# Side-chain changes in a minibinder for an arthropod phosphatidylethanolamine-binding protein

This site on an arthropod phosphatidylethanolamine-binding protein poses a problem of mixed chemistry. It is built mostly from loops, where acidic and basic side chains lie among glycines, prolines and aromatic rings. A binder has to cover the nonpolar patches while leaving each charge either a partner or access to water. Ours is a 65-residue minibinder that faces the site with two helices. All structures and binding outcomes here are computed predictions, and none comes from an assay.

Target sequence: MLASRISKVLVQPLLKTTLAPLNISAKCLHQISLHNIARKNMDTQGVVPDVIDSIPTHTVEVKYPSGAEVKFGNELTPTVVKDVPTHISWPSEEGALYTLCMTDPDAPSRQNPKYREWHHWLVVNIPDNDVGKGKTISEYVGSGPPKGTGLHRYVFLVYKQPGQLSPDEKFRSNRCGEGRECFKIREFAKKYKLGVPIAGNFYVAQWDDYVPKLYQQLSGD

Starting binder: MTPEEIKEEGRRLTFQAFLEFQNEAQRIYREHSGSSEAEIQRLFAAADAAVHARLQRKLRRLRAQ

This is the structural model for those sequences.
Amino acid sequence: MLASRISKVLVQPLLKTTLAPLNISAKCLHQISLHNIARKNMDTQGVVPDVIDSIPTHTVEVKYPSGAEVKFGNELTPTVVKDVPTHISWPSEEGALYTLCMTDPDAPSRQNPKYREWHHWLVVNIPDNDVGKGKTISEYVGSGPPKGTGLHRYVFLVYKQPGQLSPDEKFRSNRCGEGRECFKIREFAKKYKLGVPIAGNFYVAQWDDYVPKLYQQLSGD
Amino acid sequence: MTPEEIKEEGRRLTFQAFLEFQNEAQRIYREHSGSSEAEIQRLFAAADAAVHARLQRKLRRLRAQ
Repeated sequence: MLASRISKVLVQPLLKTTLAPLNISAKCLHQISLHNIARKNMDTQGVVPDVIDSIPTHTVEVKYPSGAEVKFGNELTPTVVKDVPTHISWPSEEGALYTLCMTDPDAPSRQNPKYREWHHWLVVNIPDNDVGKGKTISEYVGSGPPKGTGLHRYVFLVYKQPGQLSPDEKFRSNRCGEGRECFKIREFAKKYKLGVPIAGNFYVAQWDDYVPKLYQQLSGD
Repeated sequence: MTPEEIKEEGRRLTFQAFLEFQNEAQRIYREHSGSSEAEIQRLFAAADAAVHARLQRKLRRLRAQ
């Protein structure tokens, strides 16, 4: 279990300071260590290197109207992620603009990902954490893993932009699945000089009985 | 067709292939629910290959005009 090995590395520095007068409790330092271990799931579950080259420094916090939360590889269902998140945040700098991408590298399956990546959400020019004020290139689409293809990873990535973008990618509505396939977030980031992602997160999901309804939605029904 | 129109039609055909595979996956579970997991996965692999082969033929015709 890789988490226990990482915990050993992190625990030594915490014990050395032993309740230092810096107003940082041993409980707070333990929570920071557990958070750092959870972020390493992006590596151990293959998001690095399948989607990105290194683990982002920060976390994208994501909460759904269903009450579901994204926690570095937890299993969620298509039903509980069908609607756009009600809360999404990352450490932002005043005056900066951000790009948010949600993408599935496991299309049609993790074993044979010939359409890697299928992108679910793409928004640019986001001020602060206010995704609604950004420019949506691809509207939010929840998880739609085909039946029997097992768990798919659904990866959230945030990039700090060098300035305002005017992307030439075609708009993709949430009522049309065309053009979502074979997306490469690496290539998009290179094209617009986004650098490395500053924040990330992911969940996994497999088919549930909402998926046929999603495919009807994506066919323009 | 313009080069952009060819690209967009290719994307449409690719999404139809996603839909075909989803329909095949549901059929396999419905018709083979008593089969072992290994047999079901073999059937999925065969269906995926067939859908992909049909897609590639359609894309070749599209690009050849």

In the starting model, binder helix 1 runs from the target's charged loop around K170 to E181, past its Y115 and Y215, to its K147. Helix 2 meets target G148, N112, K114 and Y115. Each mutant is made from the working design, the best binder so far, and compared with it.

Mutant 1. The binder with R12Y/Q26D/F44Q/H52R is predicted to fall far short of the working design. Beforehand, binder R12 lies against target E178 and Q26 grazes target W207 and P212. On helix 2, F44 covers target K147 and G148, and H52 rests on target K114. The mutant cannot be placed reliably, so its contacts are unknown. An arginine beside K114 could be repelled, but no single change can be blamed.

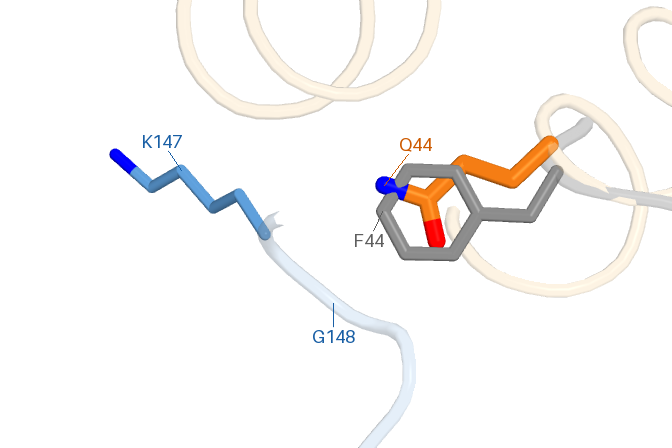
F44Q overlaid on the earlier pose near target K147 and G148, with the old side chain gray, the new one orange and target residues blue. Only one of the repeated predictions is pictured each time, with dashes for its possible hydrogen bonds; some don't hold up in repeat predictions, and the text doesn't count them.

Mutant 2. R11H is strongly favorable for predicted binding. On helix 1, R11 touches target G179 but brings its positive charge close to target R172. Histidine keeps the G179 contact, adds one with target E178 and hydrogen-bonds to target E181. The likely explanation is that a shorter, mostly neutral side chain relieves the repulsion while offering the loop a polar partner. H11 joins the working design.

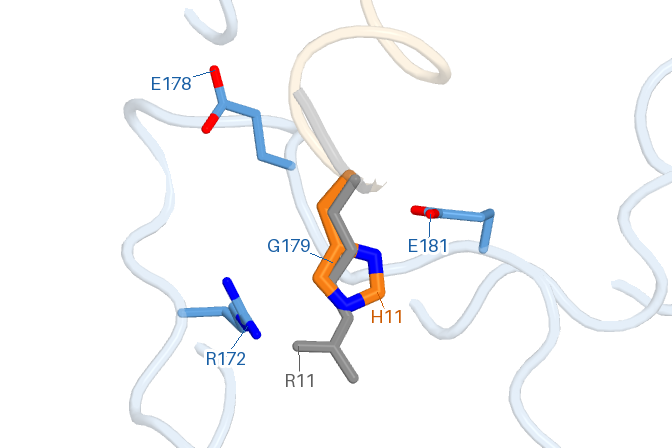
R11H among target R172, E178, G179 and E181.

Mutant 3. For L19M, the computed verdict is an impaired binder. Both side chains reach from helix 1 to target Y215, but the mutant loses the contact between binder A25 and target K147 farther along. Branched leucine may seat the helix against the ring better than flexible methionine does. L19 stays.

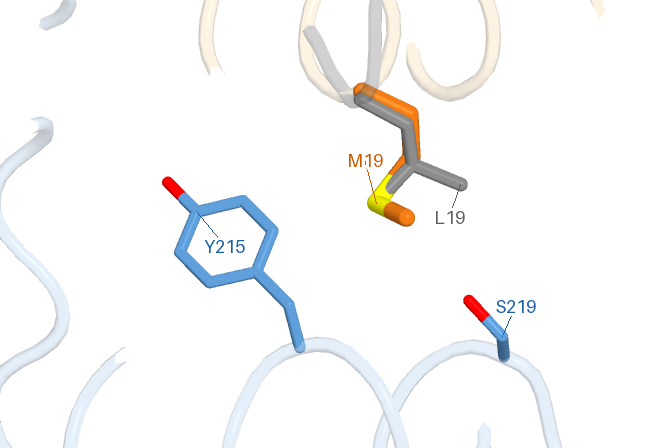
L19M beside target Y215 and S219.

Mutant 4. The binder with F15I is predicted to underperform the working design by a wide margin. F15, on helix 1, spans the target's loop residues G177 and E178 and its helical L218. With isoleucine, no dependable arrangement of the complex emerges. A shorter, beta-branched side chain probably cannot fill that space as a flat ring does.

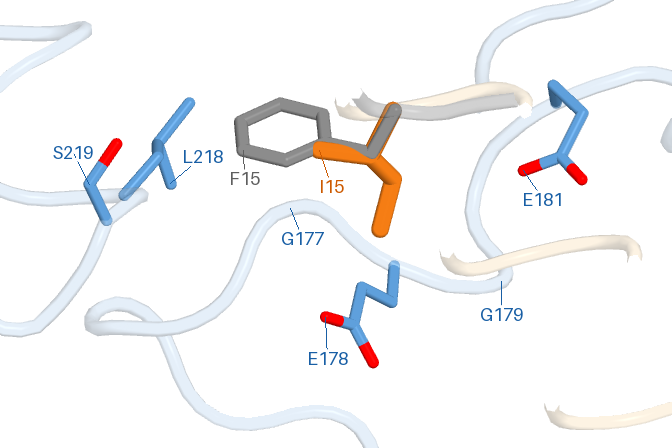
F15I overlaid on the earlier pose, with target G177, E178 and L218 among its neighbors.

Mutant 5. Q26W is unfavorable for modelled binding. Glutamine at this helix 1 position only brushes target K147, W207 and P212, whereas tryptophan settles against K147 and W207. The closer packing brings no benefit, and the contacts do not explain the loss.

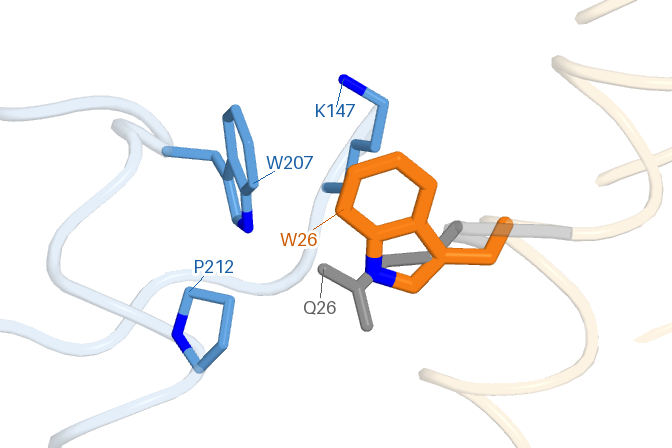
Q26W near target K147, W207 and P212.

Mutant 6. For D48R, the prediction is a severely impaired binder. D48, on helix 2, hydrogen-bonds to target N112 and forms a salt bridge with target K114. The mutant's position on the target is uncertain, but reversing the charge would be expected to replace that attraction to the lysine with repulsion.

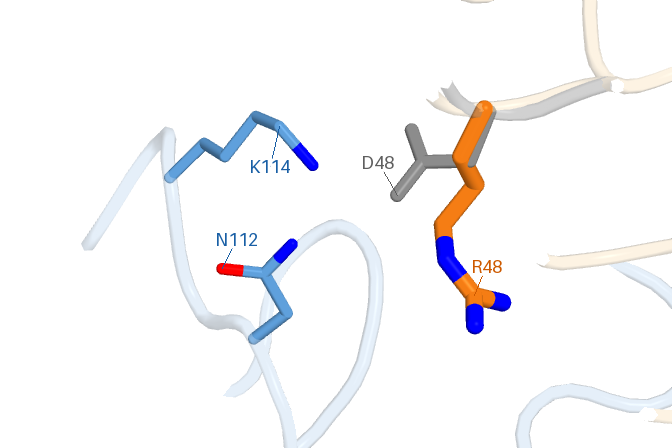
D48R overlaid on the earlier pose beside target N112 and K114.

Mutant 7. The binder with E8S/F15L/L19F/D48E trails far behind the working design in predicted binding. Binder E8, on helix 1, normally forms salt bridges with target K170 and R172, which serine cannot do. The other changes remove the ring beside target G177 and L218, add bulk at target Y215 and lengthen the acid facing target K114. No trustworthy model of the complex results, and the effects cannot be separated, so whether glutamate alone would serve at binder position 48 remains open.

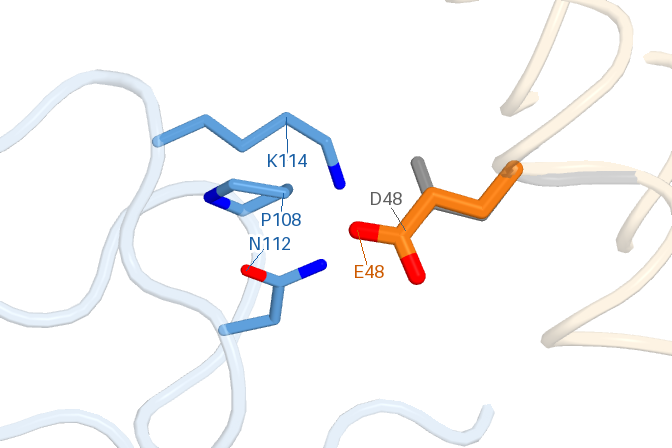
D48E overlaid on the earlier pose near target P108, N112 and K114.

Mutant 8. A25D is predicted to be unfavorable for binding. Alanine on helix 1 sits against target K147, and aspartate keeps that contact without gaining a salt bridge. A nearby lysine is evidently no guarantee of an ion pair. The carboxylate may lose water without compensation, and aspartate is also a poorer helix former than alanine.

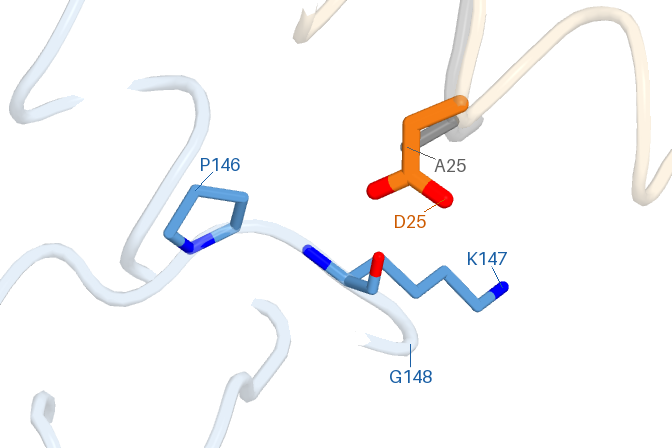
A25D beside target P146, K147 and G148.

Mutant 9. With R12N, the computed result is a much poorer binder. Both residues contact target E178 from helix 1, so the contacts alone do not account for the drop. Arginine's length and positive charge may suit this acidic neighbor, although no salt bridge is modelled between them.

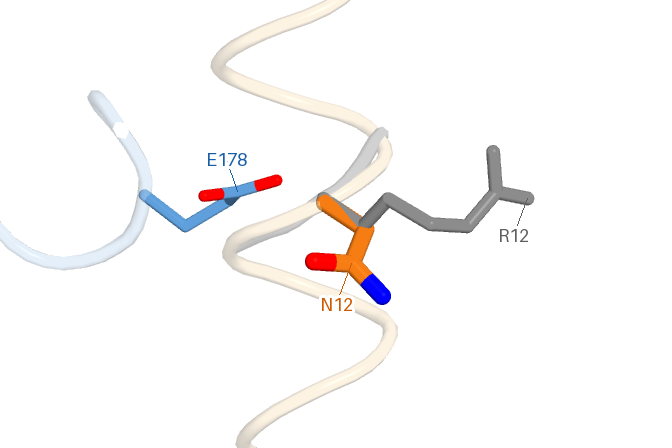
R12N beside target E178.

Mutant 10. The binder with F15N is expected to bind far less well than the working design. Asparagine still touches target G177 and E178 but no longer reaches L218. Elsewhere, binder F18, L19 and A25 lose their contacts with target W118, Y215 and K147, respectively. Binder Q22 gains a hydrogen bond to Y215 and D48 gains packing against target K114, without making up the difference. Taken with F15I, this suggests that the phenyl ring helps seat much of helix 1.

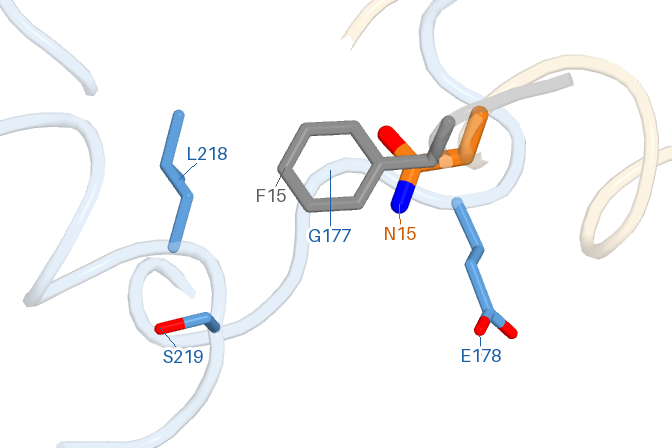
F15N with target G177, E178, L218 and S219.

Mutant 11. E8Y/Q26R/D48A/L55I is strongly unfavorable for computed binding. It removes the acids that pair with target K170, R172 and K114, puts an arginine near target K147, and reshapes the helix 2 residue lying on target Y115. The complex cannot be modelled with confidence. Loss of the salt bridges is a plausible cause, though this mutant does not isolate it.

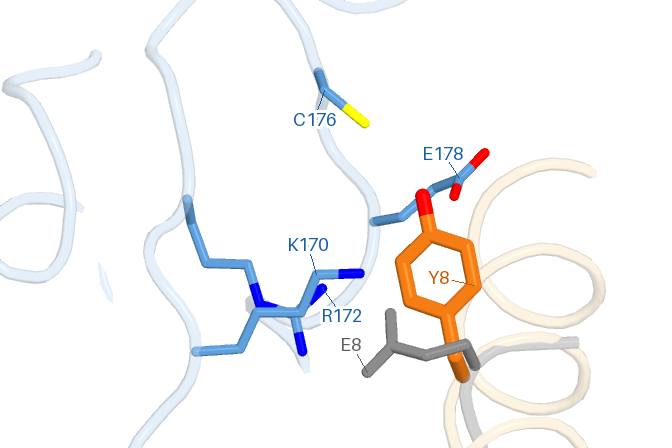
E8Y overlaid on the earlier pose near target K170, R172, C176 and E178.

Mutant 12. For F44M, the predicted verdict is an improved binder. In the working design, this helix 2 phenylalanine lies against target G148, and methionine does the same, so the contacts offer no clear reason. Glycine leaves the loop backbone exposed, and a flexible side chain may follow it more easily than a rigid ring. M44 is carried forward with H11.

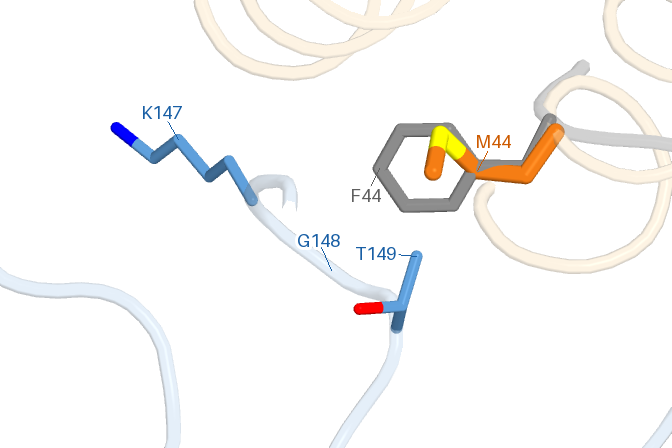
F44M against target K147, G148 and T149.

Mutant 13. The binder with D48F is predicted to do far worse than the working design. Phenylalanine can supply neither the hydrogen bond to target N112 nor the salt bridge to target K114, and the mutant finds no convincing placement. Since an uncharged ring fares badly here, as arginine does, the common cause is probably loss of the carboxylate, added bulk or both.

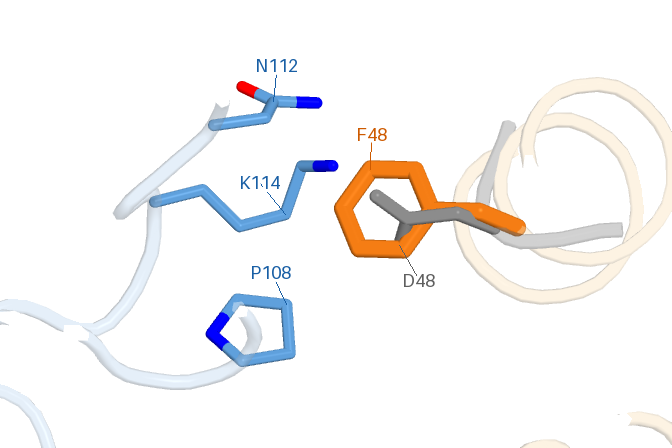
D48F overlaid on the earlier pose near target P108, N112 and K114.

Mutant 14. M44L is about neutral for predicted binding. Leucine takes over methionine's contact with target G148, while binder D48 loses its hydrogen bond to target N112 at no evident net cost. Either aliphatic side chain seems to suit this spot, and the working design keeps M44.

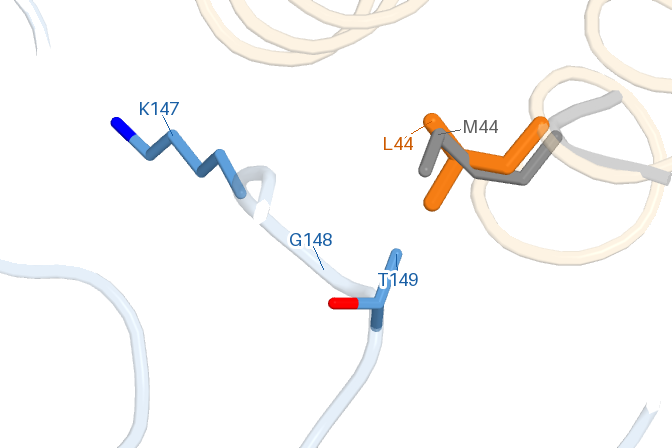
M44L against target K147, G148 and T149.

Mutant 15. For F18Q/Q22H/Q26E/M44L, the computed verdict is an improved binder. On helix 1, F18 lies among target A107, Y115, W118 and E181, whereas glutamine keeps the Y115 contact and hydrogen-bonds to W118. Histidine at binder position 22 stays on target Y215 and trades target P146 for P212. Glutamate at position 26 replaces a contact with target K147 by a hydrogen bond to target W207, and L44 still meets target G148. The bond from binder D48 to target N112 is lost, as is the contact of binder L55 with Y115. Because M44L alone is neutral, the gain probably comes from helix 1, perhaps from giving the tryptophans' ring NH groups acceptors, but no one change can take the credit. All four are kept.

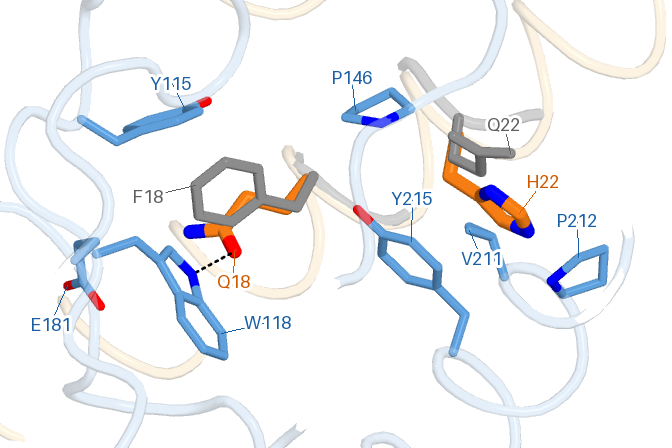
F18Q and Q22H among target Y115, W118, P146, E181, V211, P212 and Y215.

The best design overall carries R11H/F18Q/Q22H/Q26E/F44L relative to the start. It is predicted to bind far better, and its interface is modelled with confidence.

Final binder: MTPEEIKEEGHRLTFQAQLEFHNEAERIYREHSGSSEAEIQRLLAAADAAVHARLQRKLRRLRAQ

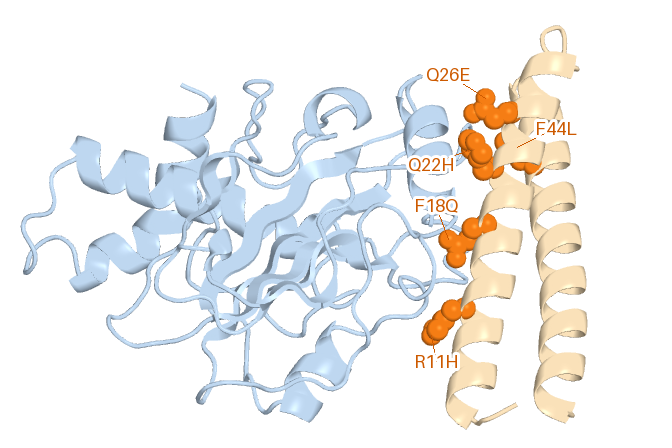
The whole final complex, with the target pale blue, the binder pale orange and the side chains that differ from the start as orange spheres.

Against this target, the predictions favor a binder whose helix 1 carries most of the interface, with phenylalanine at position 15 spanning target G177, E178 and L218, leucine at 19 on target Y215, and a small alanine at 25 beside target K147. Charge preferences are local: histidine is favored over arginine at binder position 11, near target R172, yet arginine is favored over asparagine at 12, beside target E178. On helix 2, they favor aspartate at 48 for target K114, and methionine or leucine at 44 over target G148.

Support is less direct for binder E8, which pairs with target K170 and R172, and for the polar set Q18, H22 and E26 facing target W118, Y215 and W207, because that evidence comes from combined changes. Binder T14, F21, Y29 and Q41 also make contacts but are never varied. The predictions argue against removing the ring at 15, putting a bulky or basic residue at 48, or using methionine at 19, aspartate at 25 or tryptophan at 26.